User: The target is a sulfurtransferase from Pseudomonadota.

Target sequence: MVPGRGRGVETVSDESSQLYVAGEPISLDAEGFLVDREHWFPEVAEALADRDGVQLGEDHWWLIEFVRDHHARYGNPPLMRVVVAEYRKRRPDSRGSRDLYRLFPDGPVREACRYGGLPKPDWCI

Starting nanobody, numbered sequentially: EVQLVESGGGVVQPGGSLRLSCVASRIILSLNIVAWYRQTPGNQRDWLATISSYGTEYYADSVKGRFTVSRDNAKNTVYLQMNSLRPEDTALYYCRDYVRSYWGQGTLVTVSS

The two are predicted to dock like this:
């Protein structure tokens, strides 16, 4: 009656944290951050956002790219004040951090790093 | 109104080179993320390379060292330089703008002796 229960569920699979994105295997940790950051490409961000029910628009992509570029240059995520200042250059009518939290409710810098394949922001150093 | 048009495909011998172009009208590619994909009949599209708004380049392992993505902001164009072409590179090649998820119509590359 129920053929839905598949293959020994997993007597063989222990890769539950792995995605396939455009034919590339992508491993995630328990919080949804990439394990191997060198495997990131932009479609990975879409796959992560889709799991969260978030549709990435122009301003999402801008912040994802901004944090990736900042991390590549300085080794750290940008401060929120820096993000707001740069965002207002693109969006002069912006309400600043209010608009950024609307885009990323769980934290603009944290979520942009997660979607961008960067380490979870480390404030202990 | 916003269109992506690929060009530069053709027939080339193994070991040869081609340069593909992706031209966008009415959008600003210097502010967008553009990627190249390819597809063979009966298969999924495979991601090849991406150039970010900041000029950062990403490559799939299968083409790293042979393909180079680049951008010319003055011409609103993104290129894919393909070197050392092999028969398995035969495919329909697409460019994509991630911001709007637009795809071009594709340009055919055939690598055959």
């Amino acid at each position: 009656m129920v053929p839905g229960r598949g293959r020994g569920v997993e007597t063989v699979s222990d890769e539950s944290s792995q995605l396939y994105v455009a034919g590339e295997p992508i491993s995630l940790d328990a919080e949804g951050f990439l394990v191997d950051r060198e495997h990131w490409f932009p479609e990975v961000a879409e796959a992560l956002a889709d799991r969260d029910g978030v549709q990435l628009g122009e301003d999402h992509w801008w912040l994802i790219e901004f944090v990736r570029d900042h991390h590549a240059r300085y080794g750290n995520p940008p401060l929120m004040r820096v993000v707001v200042a740069e965002y207002r250059k693109r969006r002069p009518d912006s309400r600043g951090s209010r608009d950024l939290y609307r885009l990323f409710p769980d934290g603009p810098v944290r979520e942009a790093c997660r979607y961008g394949g960067l380490p979870k922001p480390d404030w202990c150093i | 109104e916003v269109q992506l048009v690929e060009s530069g495909g053709g027939v080339v011998q193994p070991g040869g080179s081609l340069r593909l172009s992706c031209v966008a009208s009415r959008i600003i590619l210097s502010l967008n993320i553009v990627a190249w994909y390819r597809q063979t009949p009966g298969n999924q599209r495979d991601w090849l390379a991406t150039i970010s708004s900041y000029g950062t380049e990403y490559y799939a392992d299968s083409v790293k060292g042979r393909f180079t993505v680049s951008r010319d902001n003055a011409k609103n164009t993104v290129y894919l330089q393909m070197n050392s072409l092999r028969p398995e590179d035969t495919a329909l090649y697409y460019c994509r703008d991630y911001v709007r998820s637009y795809w071009g119509q594709g340009t055919l590359v055939t690598v055959s002796s």

Reply: All structures and outcomes here are computed, and none is confirmed by experiment.

User: The first step combines binder substitutions S53N, R96S and Y98W. S53 hydrogen-bonds to target E65, R96 forms salt bridges with target E43 and E46, and Y98 rests against target P42, E43 and W61. Is this a predicted gain in affinity?

Reply: No, predicted affinity falls sharply, and no reliable binding arrangement emerges. Removing a positive charge beside two glutamates may contribute, but the three effects cannot be separated.

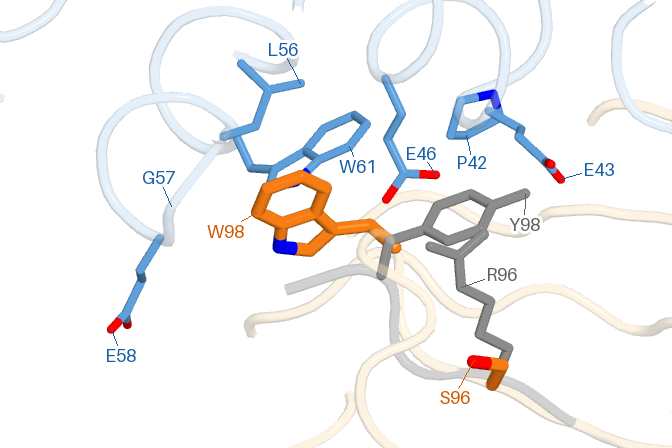
Binder Y98W and R96S overlaid near target P42, E43, E46 and W61, with old side chains gray, new ones orange and target residues blue. The close-ups each come from a single predicted structure, whose polar contacts are dashed; a bond that most other predictions lack is treated as absent in the text.

User: Y54, in CDR2, lies against target E65, F66 and D69. Assume Y54M is introduced. Is binding predicted to drop?

Reply: Yes, it is. Methionine keeps only target D69, and binder V99 loses target W61. In this design, the broad ring probably covers the helix better.

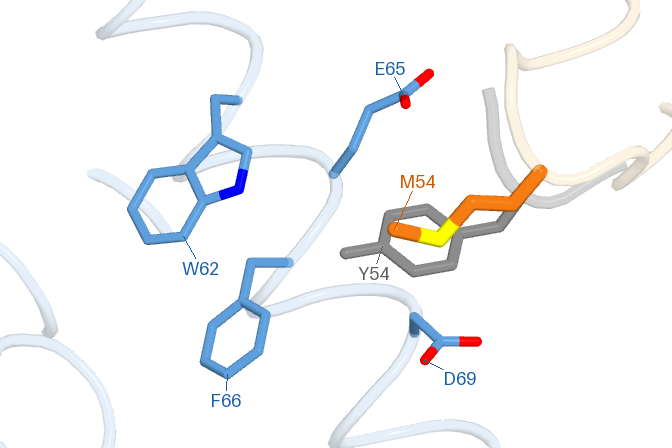
Binder Y54M beside target E65, F66 and D69.

User: I33, in CDR1, touches target P42, W61 and E65. Does I33Y, with R96K at the salt bridges, disrupt association?

Reply: Yes, modelled association weakens. Yet tyrosine adds target W40 and lysine keeps both salt bridges, so the contacts don't explain the loss.

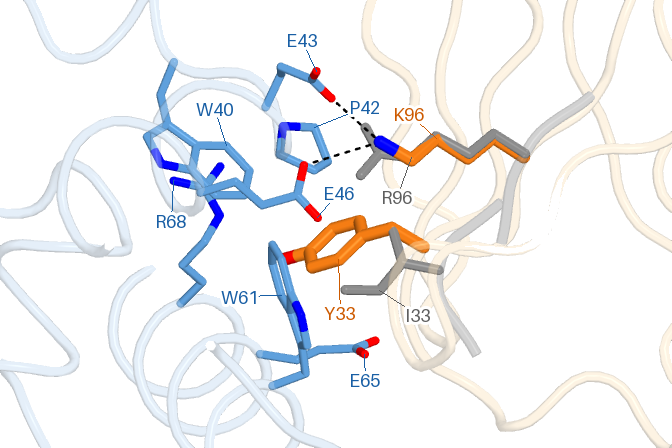
Binder I33Y and R96K near target W40, P42, E43, E46 and W61.

User: Y58, in CDR2, meets target W40, P42 and R68, hydrogen-bonding to the last. How does Y58F affect the favourability of binding?

Reply: It is predicted to stay about level. Phenylalanine loses target R68 but adds F41, so ring packing may compensate here. The starting design remains the running best.

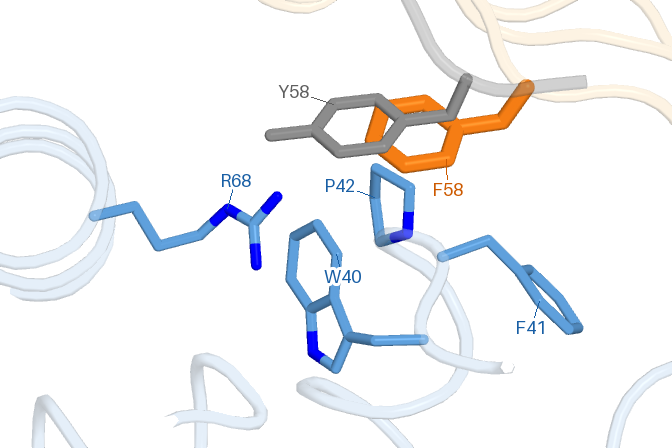
Binder Y58F beside target W40, F41, P42 and R68.

User: S52 grazes target E65, while Y54 and Y98 retain their original contacts. Where does S52T with Y54M and Y98M land relative to the running best?

Reply: Above it in the predictions, so all three carry forward. M98 touches target P42, E43, W61 and now E46, T52 brushes P42 and E65, and M54 has no stable partner. Binder W47 gains a hydrogen bond to target E43. A flexible chain at 98 may fit better, though no substitution earns the credit alone.

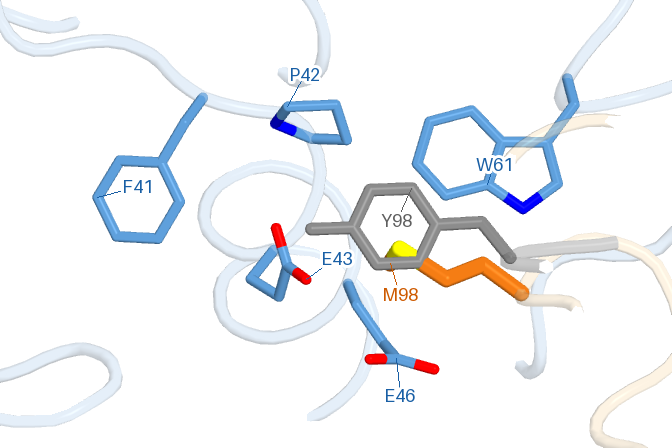
Binder Y98M among target P42, E43, E46 and W61.

User: A35 lightly touches target E43, and R96 now pairs with target E46 only. What's the binding outcome of A35R with R96N?

Reply: A large predicted reduction, with no dependable placement. Arginine at 35 may be too bulky, or unable to replace the charge lost at 96.

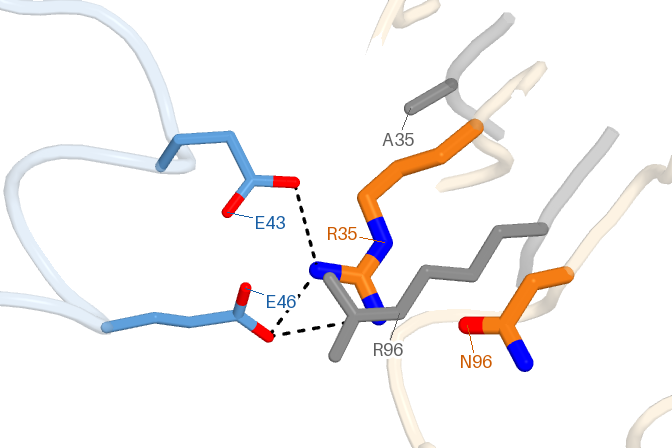
Binder A35R and R96N near target E43 and E46.

User: I33 contacts target P42, W61 and E65, and Y58 now lies on target W40, F41 and P42. Does I33V with Y58W gain affinity?

Reply: No, predicted affinity drops steeply and the binder shifts. V33 keeps only target W61, while W58 touches W40, E65 and R68. Both lose target P42, suggesting a poorer fit around that proline.

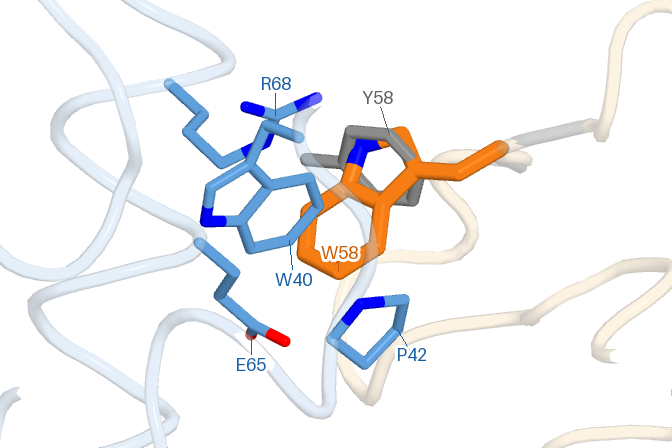
Binder Y58W, superposed near target W40, P42, E65 and R68.

User: Suppose Y58I and R96N replace the ring on target W40–P42 and the bridge to target E46. Is binding predicted to drop?

Reply: Yes, greatly, leaving no credible complex. Losing either the flat ring or the charge could be responsible.

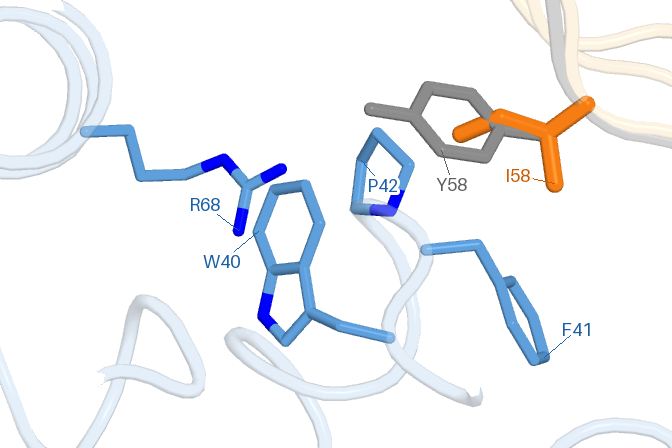
Binder Y58I overlaid beside target W40, F41, P42 and R68.

User: G55, in CDR2, has no lasting target contact. Does G55D disrupt association?

Reply: No, modelled association improves, and this becomes the running best. Aspartate makes no lasting contact either, but binder S53 gains a backbone hydrogen bond to target E65. Replacing flexible glycine may steady the loop.

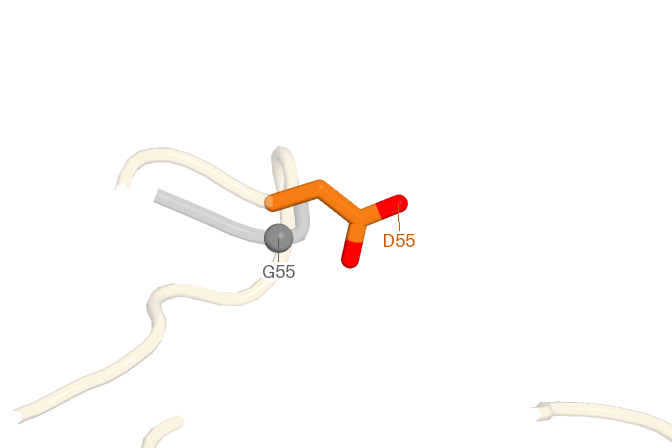
Binder G55D, with no target residue close enough to draw.

User: Y58 covers target W40–P42 and hydrogen-bonds to R68, while V99, in CDR3, touches target E58 and W61. How does Y58W with V99E affect favourability?

Reply: It goes far down in the prediction. The binder shifts, moving W58 to target R68 and A72. E99 bridges to target R90 but sits against E58, so repulsion may compound the lost ring packing.

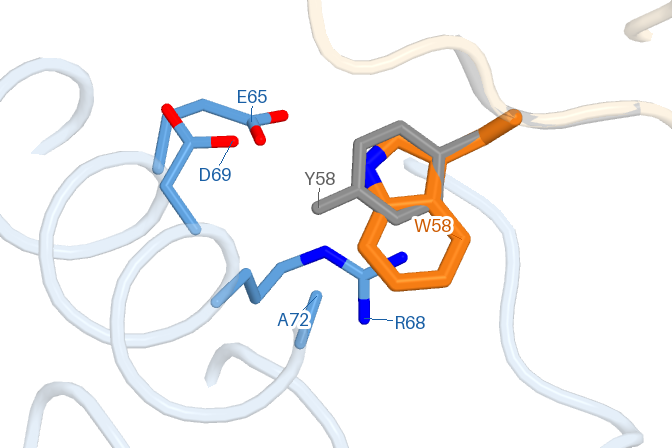
Binder Y58W, superposed near target E65, R68, D69 and A72.

User: I33 still touches target P42, W61 and E65. Where does I33L land?

Reply: On par with the running best, by prediction, and it isn't kept. Leucine loses target E65 but retains P42 and W61, probably the more useful partners for a hydrophobic chain.

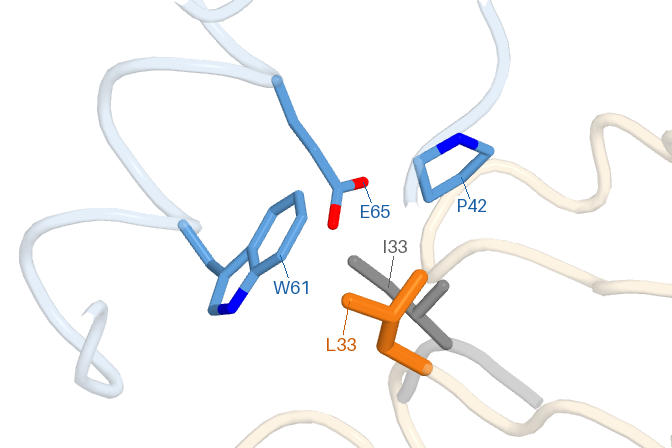
Binder I33L beside target P42, W61 and E65.

User: With Y58 hydrogen-bonded to target R68, what's the outcome of Y58F in this design?

Reply: No meaningful predicted shift, so tyrosine stays. The bond goes, but the ring still covers target W40, F41 and P42, which seems sufficient here.

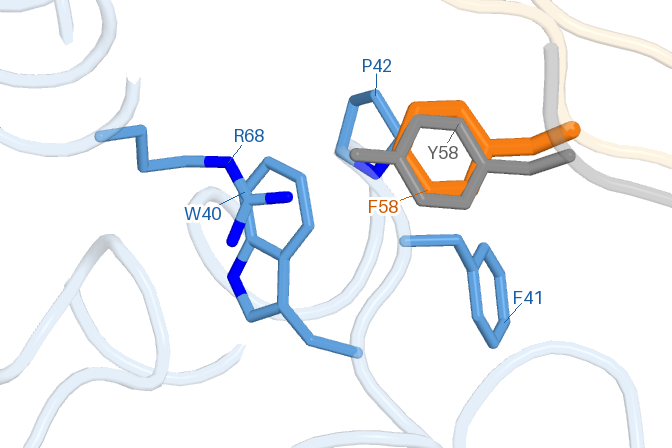
Binder Y58F near target W40, F41, P42 and R68.

User: I33 and Y58 both touch target P42, and S101 skims target E46. Do I33G, Y58V and S101P raise affinity?

Reply: No, predicted affinity is much lower, with no trustworthy placement. Shrinking two side chains probably strips away hydrophobic packing, and proline may also distort CDR3.

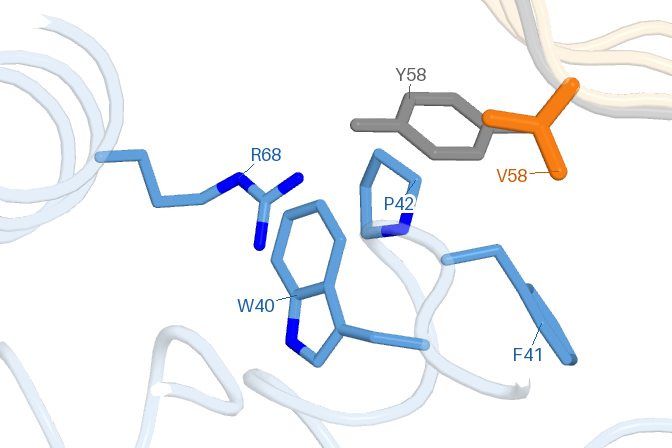
Binder Y58V overlaid near target W40, F41, P42 and R68.

User: M98 contacts target P42, E43, E46 and W61, and Y58 covers target W40–P42. Assume Y58W and M98E are introduced. Is binding predicted to drop?

Reply: Yes, and the binder docks differently. W58 moves to target V21, A22, E43 and E46, and E98 to target Y20. The original acidic surroundings would probably repel glutamate at 98.

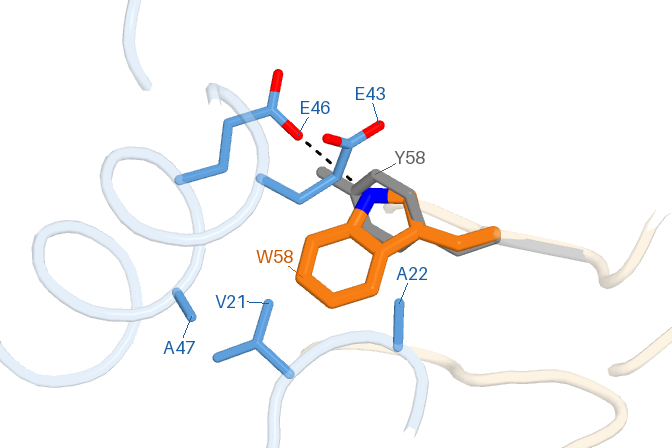
Binder Y58W, superposed near target V21, A22, E43 and E46.

User: I33 lies against target P42, W61 and E65, while V34 has no steady partner. Does I33M with V34M disrupt association?

Reply: No, association is predicted to strengthen, and both join the running best. M33 keeps target P42 and W61, and M34 makes no steady contact. Binder T52 gains a hydrogen bond to target E65 and V99 reaches G57, though other contacts disappear. A subtle repacking is plausible, but neither substitution is tested alone.

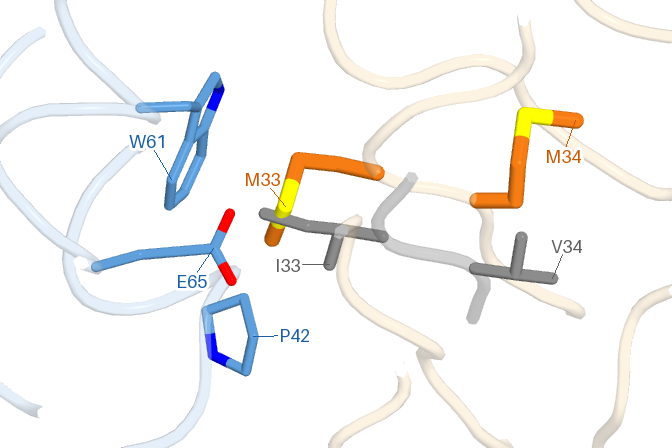
Binder I33M and V34M, with target P42, W61 and E65.

User: S53 hydrogen-bonds to target E65, and R96 bridges to target E46. How do S53R and R96Y affect favourability?

Reply: Predicted favourability falls substantially, and the binder sits differently. R53 touches target P42 and makes a backbone hydrogen bond with E65, while Y96 finds no stable partner. The missing salt bridge is a plausible contributor.

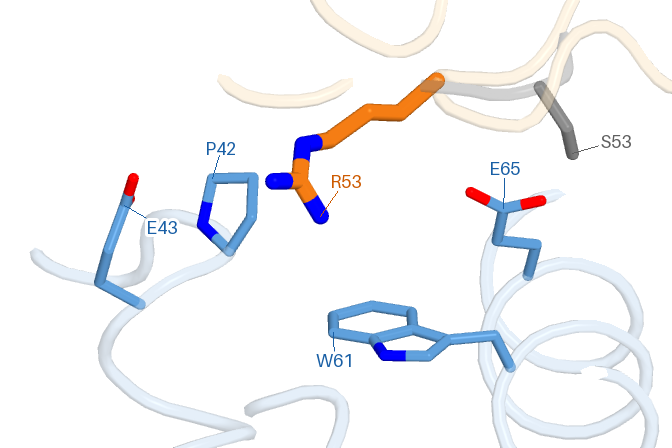
Binder S53R near target P42, E43, W61 and E65.

User: Y58 still covers target W40–P42 and bonds to R68. Where does Y58F land now?

Reply: Far below the running best in the prediction. F58 merely grazes target R68. Binder W47 and T50 lose their hydrogen bonds to target E43, and T52 loses its bond to E65. Since this substitution is neutral in earlier designs, the hydroxyl's value apparently depends on the surrounding sequence.

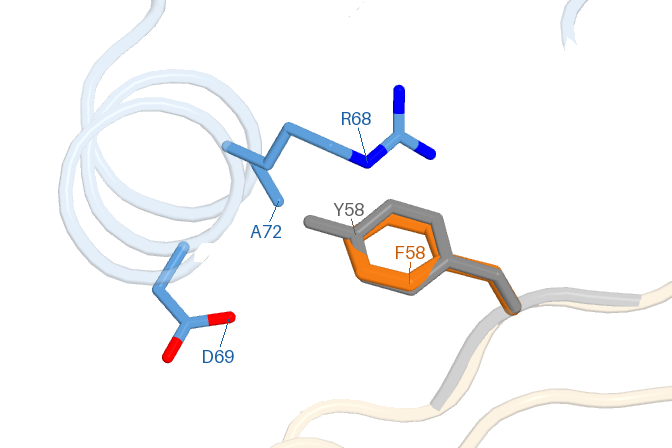
Binder Y58F, superposed near target R68, D69 and A72.

User: N32 brushes target E58, A35 brushes target E43, and T50 touches target P42 and hydrogen-bonds to E43. What's the outcome of N32A, A35K and T50S?

Reply: A large predicted reduction, without a reliable complex. Lysine may crowd position 35, and serine lacks threonine's methyl group for packing, but neither effect is isolated.

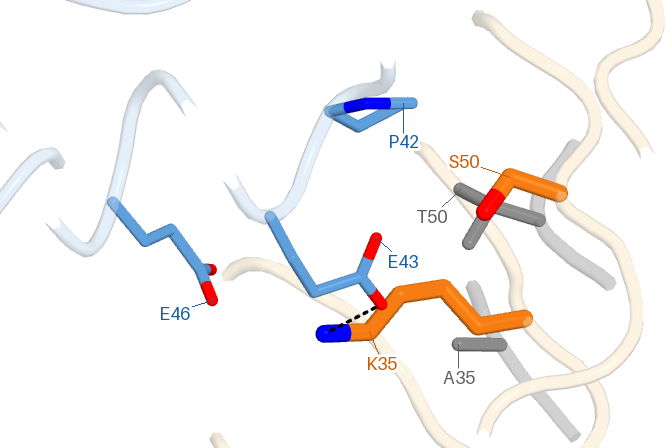
Binder T50S and A35K near target P42, E43 and E46.

User: Y58 sits on target W40–P42, and V99 on target G57 and E58. Is Y58I with V99D a gain in affinity?

Reply: No, predicted affinity falls heavily, and no convincing arrangement remains. The ring is gone and an acid would face target E58, both probably unfavourable.

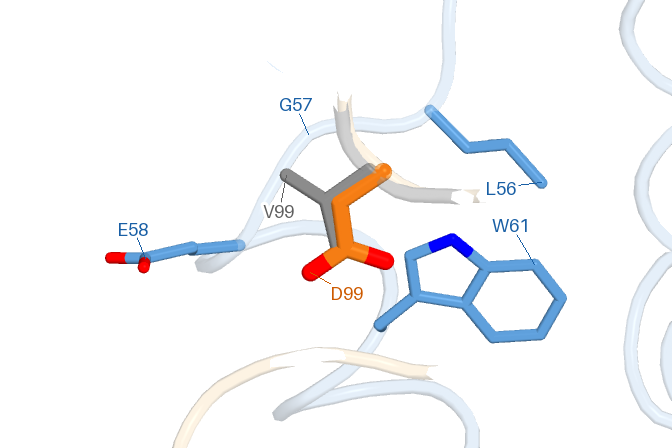
Binder V99D overlaid near target L56, G57, E58 and W61.

User: Which design is best overall, and what does this target want?

Reply: The best carries I33M, V34M, S52T, Y54M, G55D and Y98M. Its modelled interface is confident and is predicted to be far better than the starting one.

Final sequence: EVQLVESGGGVVQPGGSLRLSCVASRIILSLNMMAWYRQTPGNQRDWLATITSMDTEYYADSVKGRFTVSRDNAKNTVYLQMNSLRPEDTALYYCRDMVRSYWGQGTLVTVSS

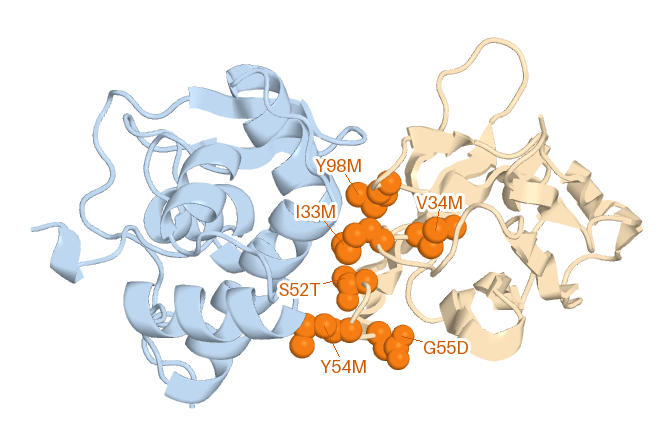
The final complex, with the target pale blue, the binder pale orange and substituted side chains as orange spheres.

The predictions favor hydrophobic cover for target P42 and W61, supplied by binder M33 and M98. They favor tyrosine at binder 58, whose ring spans target W40–P42 while its hydroxyl reaches R68. Phenylalanine works there only in some designs.

Around this core, the target's glutamates take hydrogen-bond donors and positive charges. Binder W47 and T50 bond to target E43, and T52 and S53 to target E65. Binder R96 pairs with target E46, and R100 with target E58. Binder D55 appears to help indirectly.

The predictions argue against replacing R96, adding acids at binder 98 or 99, placing long basic chains at 35, shrinking 33, or using tryptophan or aliphatic residues at 58. These warnings come from combined substitutions, so the blame on any single position is an inference.